Designing a minibinder against citrate lyase subunit beta

The target was bacterial citrate lyase subunit beta.

Target sequence: MKTLNKHRMRRSMLFVPGANAAMVSNAFIYQADALMFDLEDSVILREKDAARRLVYHALQHPLYQEVETIVRVNALDSAYGLADLQAVVRGGADIVRLPKTDTAQDVVDMERENRRH

Starting binder sequence: MTLDEILFQGDIFVKVSMEESPDSESLKLEFDNKNGNEVVVTVDIRGKTEEEVTRALRKAIVEGYSEQ

Predicted structure:
Amino acid sequence: MKTLNKHRMRRSMLFVPGANAAMVSNAFIYQADALMFDLEDSVILREKDAARRLVYHALQHPLYQEVETIVRVNALDSAYGLADLQAVVRGGADIVRLPKTDTAQDVVDMERENRRH
Amino acid sequence: MTLDEILFQGDIFVKVSMEESPDSESLKLEFDNKNGNEVVVTVDIRGKTEEEVTRALRKAIVEGYSEQ
């Protein structure tokens, strides 16, 4: 049974682009305190489904059960977000990272427009 | 407050687990709210469409994040 500790001090975290099959398959070799697999910003749209499947497969490997695993999923309301979350949960990742929005400029533009009226 | 507005401030790290029984299938979410206090929310997903699950998840995260 895998013991999870959300408050564990992480001295090292390896960032792994989810579409990089070589890194996804070999990340456990680096002996980092945590592995962060990315399905979001480092993965182009065409590769998002493939990256999801690669990370799902990797998470089930016994050696990944011995390291803390974090997966950054696509936004929940995107075409990919729920499928990503389901794969991460079924794959046994410890933590899901919900991505920040990139709408900071849109918010500023809305404030500017409101002020002009 | 919407989930997009919360996530504008940064990523949220959520510990997620599946809770299953013959009569239920739920996602348990554990994360820190806006004040740094840990909250736990549970979302029933049995028999729901993807859209219904997504809507329920977004609502639960917003409500949990906004506590205290």

All structures and binding effects described here were predicted by computation, and none was measured in an experiment.

1. Once F8Q+G10W was introduced, the design became a weaker binder in the prediction, and the starting sequence remained the incumbent. F8, in the binder's first helix, had rested against target T103, whereas Q8 only grazed target K100, T101 and D106. At binder loop position 10, tryptophan brushed target K100 as faintly as glycine had. The loss could not be assigned to either replacement alone.

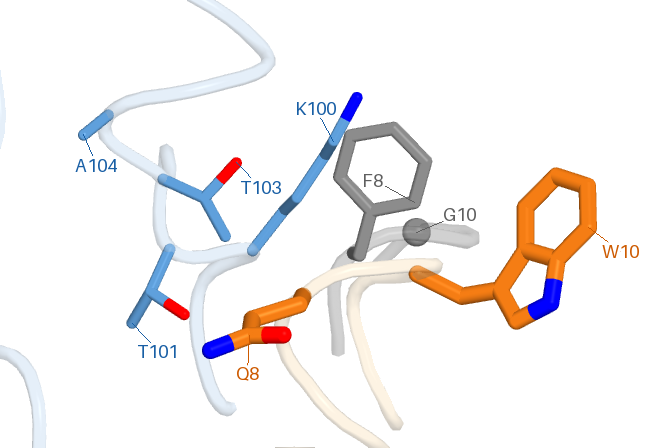
F8Q+G10W beside target K100, T101, T103 and A104, with old side chains in gray, new ones in orange and target residues in blue. Only one of the repeated predictions is pictured each time, with dashes for its possible hydrogen bonds; the discussion ignores those that don't recur across predictions.

2. In the L7D+D11A variant, the predicted interaction with the target was greatly weakened. Binder L7 had lain against target L98 and K100 and shared a backbone hydrogen bond with T101. Binder D11, in the following loop, had contacted target R97, L98 and P99, formed a salt bridge with R97 and hydrogen-bonded to the K100 backbone. The variant could not be placed reliably on the target. Putting a charge at a hydrophobic contact and deleting the loop carboxylate were both plausible causes.

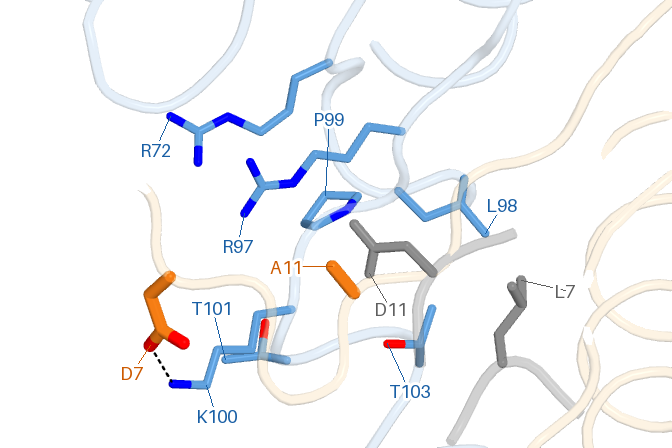
L7D+D11A with target R72, R97 to T101, and T103.

3. With D11Q+V14I installed, the design was predicted to be a far inferior binder. Binder Q11 still touched target R97, but a hydrogen bond replaced the salt bridge, and the bond to the target K100 backbone disappeared. In the binder's first strand, I14 kept valine's backbone pairing with target V96 and its contact with L98, while binder M18 lost target V89. The contacts pointed to the missing aspartate as the likelier cause, although neither replacement was tested alone.

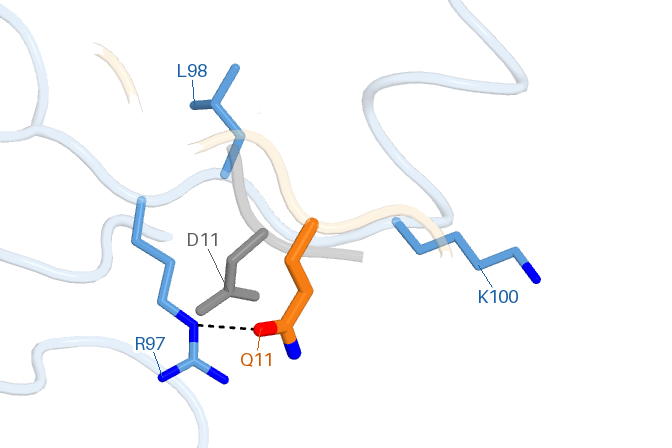
D11Q with target R97, L98 and K100, the old binder superimposed on the new pose.

4. With I12Y in place, the target was predicted to be engaged about as well as by the incumbent, which was retained. Tyrosine kept this strand position's backbone hydrogen bond and packing with target L98, as might be expected of a pairing made through the main chain. The binder nevertheless moved. Its E20 gained a salt bridge with target R90 and its D32 reached target K6, while its D4 left target D77 and its L7 lost both target L98 and the backbone bond to T101. These changes may have roughly cancelled.

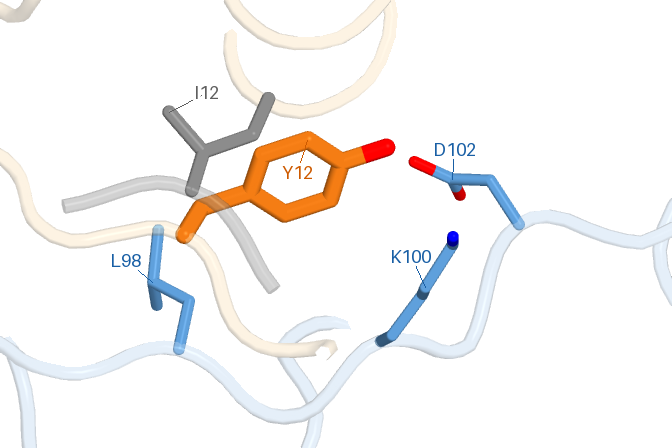
I12Y with target L98, K100 and D102.

5. Once D4P+D11A was introduced, the design became a much weaker binder in the model, with no dependable placement on the target. Binder D4, in the first helix, had touched target T101 and sat near the like-charged D77. Proline may have disturbed that helix, and alanine could not reproduce the polar bonds of binder D11 to target R97 and K100. Every variant lacking D11 had fared far worse, which implicated that residue, though each also carried another replacement.

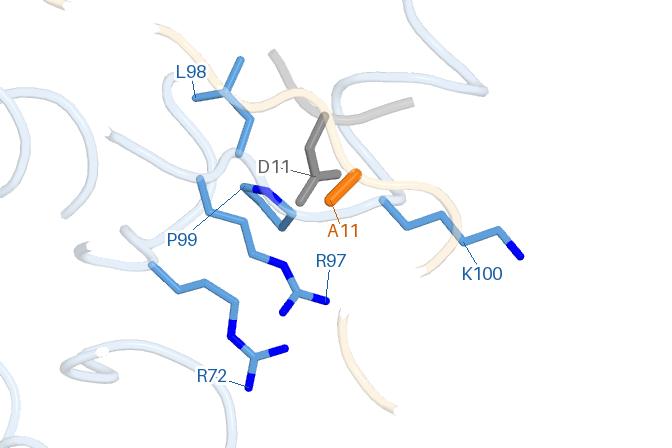
D11A with target R72 and R97 to K100.

6. In the L27F variant, the computed interaction with the target was preserved, and the incumbent stayed. L27, on the binder's second strand, had contacted target V89. The larger ring also reached L85 and Q86 of the same target helix, and binder E25 gained a salt bridge with target R90. There appeared to be room for an aromatic residue, but the added contacts brought no clear benefit.

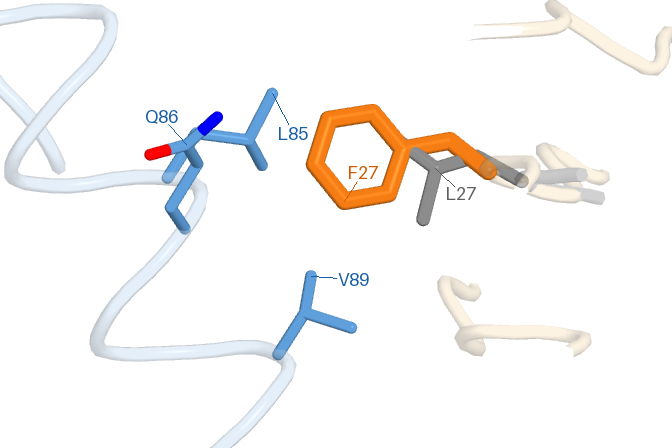
L27F with target L85, Q86 and V89.

7. With F13W+D32W installed, the design was modelled as an inferior binder. F13, on the binder's first strand, had lain against target I70, I95 and R97. Tryptophan kept these partners and added target M13. Binder position 32, on the second strand, had no persistent contact with the target before or after. The contacts did not explain the decline, and either replacement could have caused it.

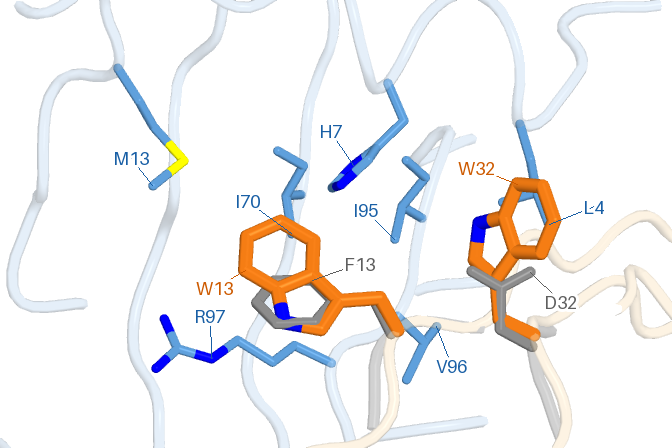
F13W+D32W with target residues including M13, I70, I95 and R97.

8. With E38W in place, the target was predicted to be engaged less well than by the incumbent. E38, on the binder's third strand, had formed a salt bridge with target K6, whereas tryptophan found no lasting partner. Because this replacement was made alone, it suggested that the charge pair was useful and that a large neutral ring could not substitute for it.

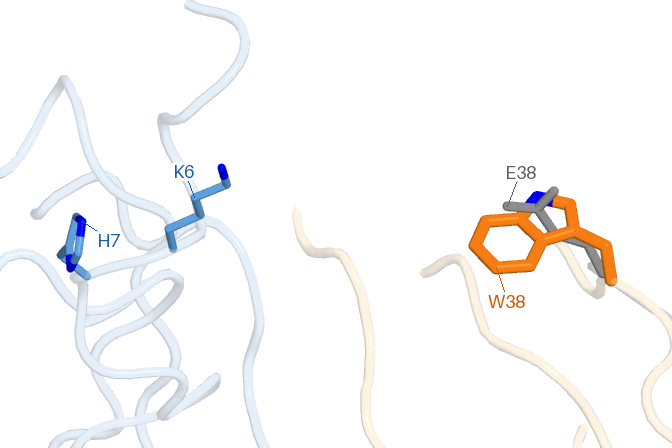
E38W with target K6 and H7.

9. Once L7V+F31V was introduced, predicted binding became weaker. The shorter V7 in the binder lost leucine's contacts with target L98 and K100 and its backbone bond to T101. Binder position 31, on the second strand, stayed out of regular contact in both forms. The binder settled differently: its M1, T2 and L3 met target R10, H7 and K6 respectively, while its F8 left target T103 and its D4 left target D77. Losing the leucine was a plausible cause, but an effect of F31V on the binder's own fold could not be excluded.

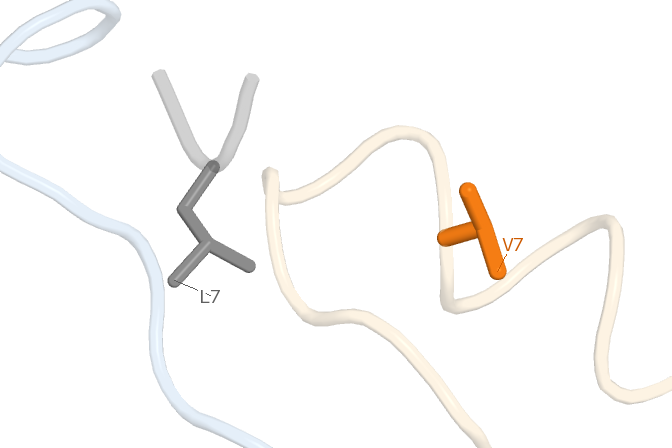
L7V with the old binder superimposed on the new pose and no target residue near enough to be drawn.

10. In the L7I variant, the modelled interaction with the target was severely weakened. Binder I7 touched target K100 and T101 but lacked the L98 contact and the backbone bond to T101. The binder also changed position, separating its D4, F8 and M18 from target D77, T103 and V89 respectively. Since leucine and isoleucine are alike in size and hydrophobicity, shape seemed to matter here. Branching next to the backbone, which isoleucine shares with valine, may have suited this helical site poorly.

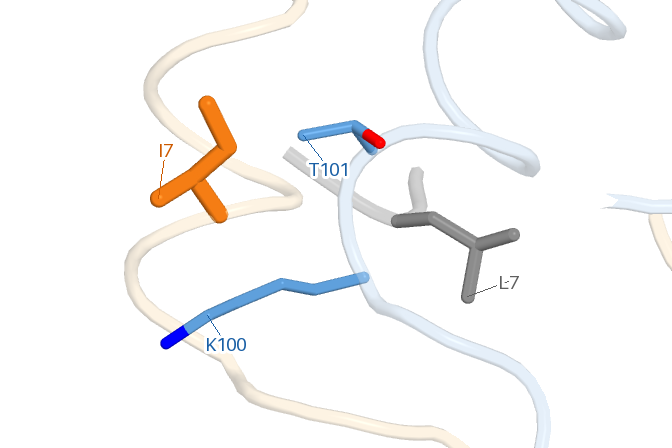
L7I with target K100 and T101, the old binder overlaid on the new pose.

11. With I12L+F13D installed, the design was predicted to be a superior binder and became the incumbent. Binder L12 kept the backbone bond and packing with target L98. Binder D13 gave up the ring's contact with target I70, stayed against I95 and formed a salt bridge with R97. Meanwhile binder D11 lost its own bridge to R97 and its contact with target L98, and binder M18 lost target V89. An acid at position 13 may have complemented the arginine better than an aromatic ring, but the contribution of I12L was not separated out.

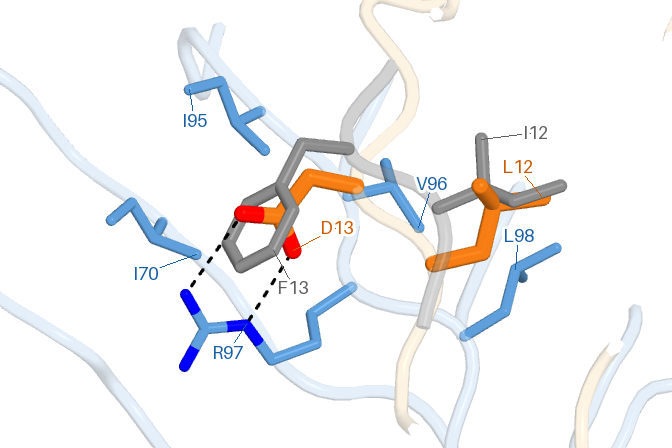
I12L+F13D with target I70 and I95 to L98.

12. With L7Y+F8Y in place, the target was engaged less well in the prediction than by the new incumbent. Binder L7 had nestled against target L98, K100 and T101, with its backbone bond to T101, and binder F8 had contacted target T103 and A104. The tyrosines merely skimmed the target, Y7 at A104 and Y8 at K100. The binder moved, bringing its L3 to target V107 and its R58 to target L76, and taking its D4 away from target D77. The result fitted a preference for leucine at position 7, though F8Y may have contributed.

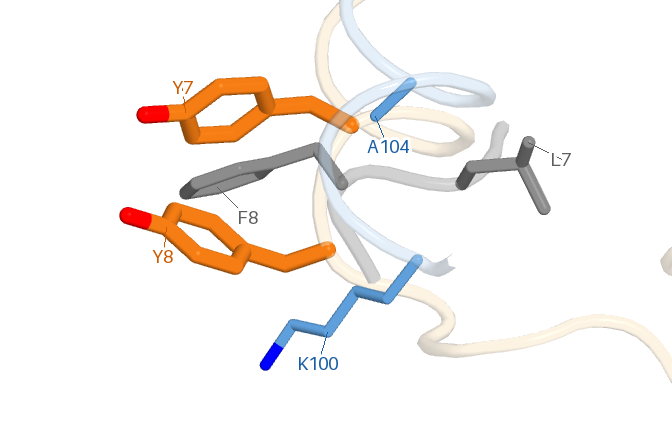
L7Y+F8Y with target K100 and A104, the old binder overlaid on the new pose.

13. Once D4Q was introduced, the design became a weaker binder by computation. Binder D4 had sat close to target D77, where like charges would be expected to repel. Glutamine removed that pairing and made only glancing contact with target D77 and T101. The contacts did not account for the loss. One possibility was that aspartate stabilized the start of the binder's first helix, as acidic residues often do.

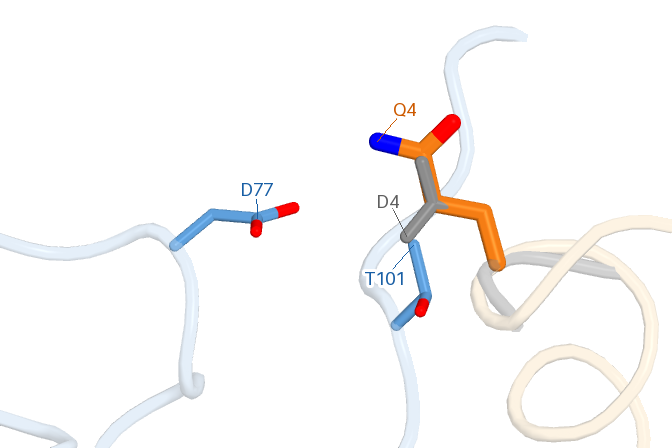
D4Q with target D77 and T101.

14. In the V16A variant, the predicted interaction with the target was strengthened, and the replacement joined I12L+F13D in the incumbent. V16, on the binder's first strand, had pressed against target L85, V89 and V96, whereas alanine only just reached V89 and V96. Nearby, binder V14 traded its packing with target L98 for V96, binder M18 met target R90, and binder L27 met target V89. Binder F8 lost target A104. The smaller side chain may have let its neighbours settle more comfortably against the target.

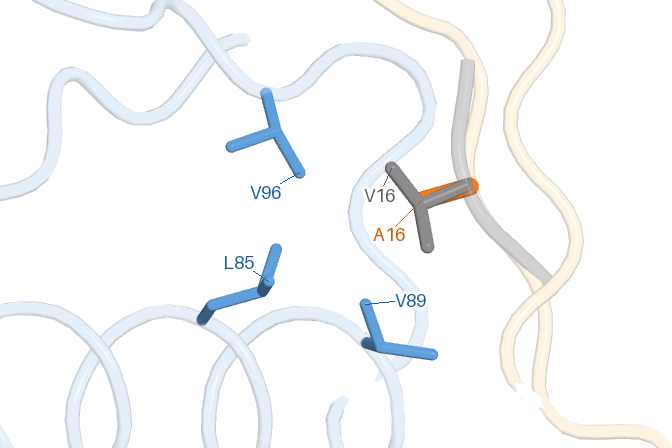
V16A with target L85, V89 and V96.

15. With E50D installed, the design was predicted to be a roughly equivalent binder, and the replacement was not kept. In the binder's second helix, aspartate touched target L82 as glutamate had, while binder M18 lost its contact with target R90. The length of this acidic side chain appeared to matter little.

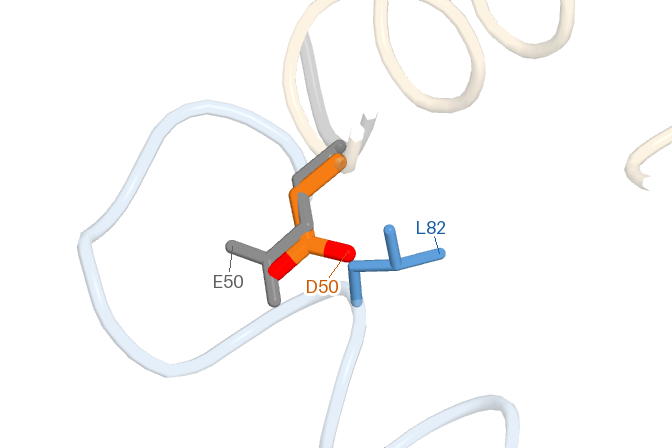
E50D with target L82.

16. With F8A in place, the target was modelled as engaged about as well as by the incumbent, which again stayed. By this stage binder F8 made only marginal contact with target T101, and alanine lightly brushed target K100, T101 and T103. Binder M18 again parted from target R90. The ring seemed dispensable in this background, although that need not have held in the starting design, where it lay against target T103.

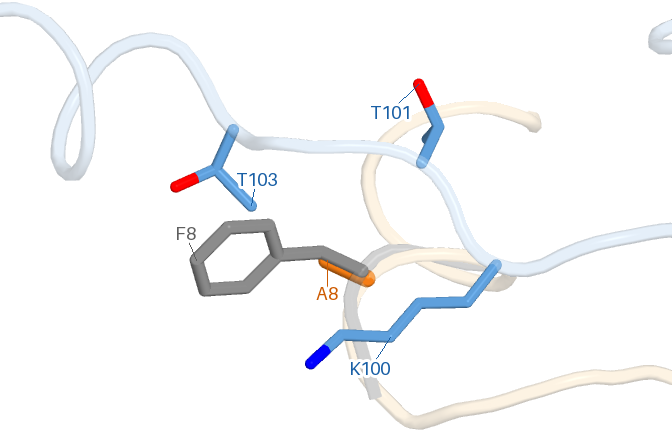
F8A with target K100, T101 and T103.

The best design overall came from trial 14 and carried I12L+F13D+V16A. It was predicted to be far better than the starting binder, and its interface was modelled with confidence.

Final binder sequence: MTLDEILFQGDLDVKASMEESPDSESLKLEFDNKNGNEVVVTVDIRGKTEEEVTRALRKAIVEGYSEQ

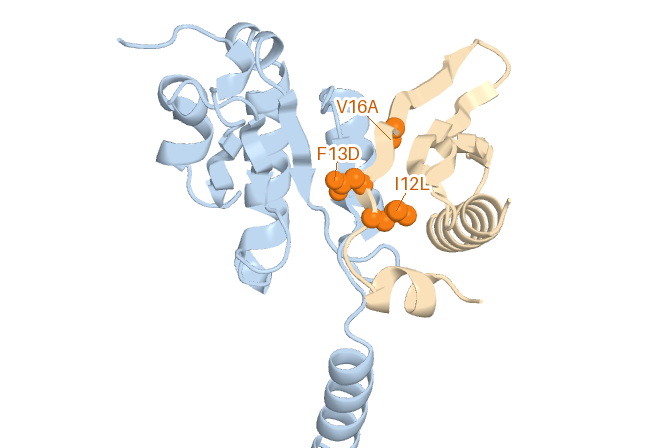
The whole final complex, with the target in pale blue, the binder in pale orange and side chains that differ from the start as orange spheres.

The predictions favored a binder whose first strand paired with the target's, through backbone bonds from binder positions 12 and 14 to target L98 and V96. Along that strand, the preferred combination was a hydrophobic residue at 12, aspartate at 13 facing target R97, valine at 14 and a small alanine at 16. Ahead of the strand, they favored leucine at binder position 7, fitted against target L98, K100 and T101, and aspartate at 11, bonded to the target K100 backbone. The evidence for positions 11 and 13 came only from paired replacements.

Around this core, binder M18, E20 and E25 met target R90, the glutamates through salt bridges, and binder L27 lay against target V89. The binder's second helix covered target L76, L82 and L85 using E50, V53, T54 and L57, and its R58 paired with target D77. Most of these outer positions went untested.

The predictions tolerated binder I12Y, L27F, E50D and, in the final background, F8A. They argued against replacing binder L7, even with isoleucine, and against giving up the acids at binder positions 4, 11 and 38. Added aromatic bulk never improved predicted binding, even where it made more contacts.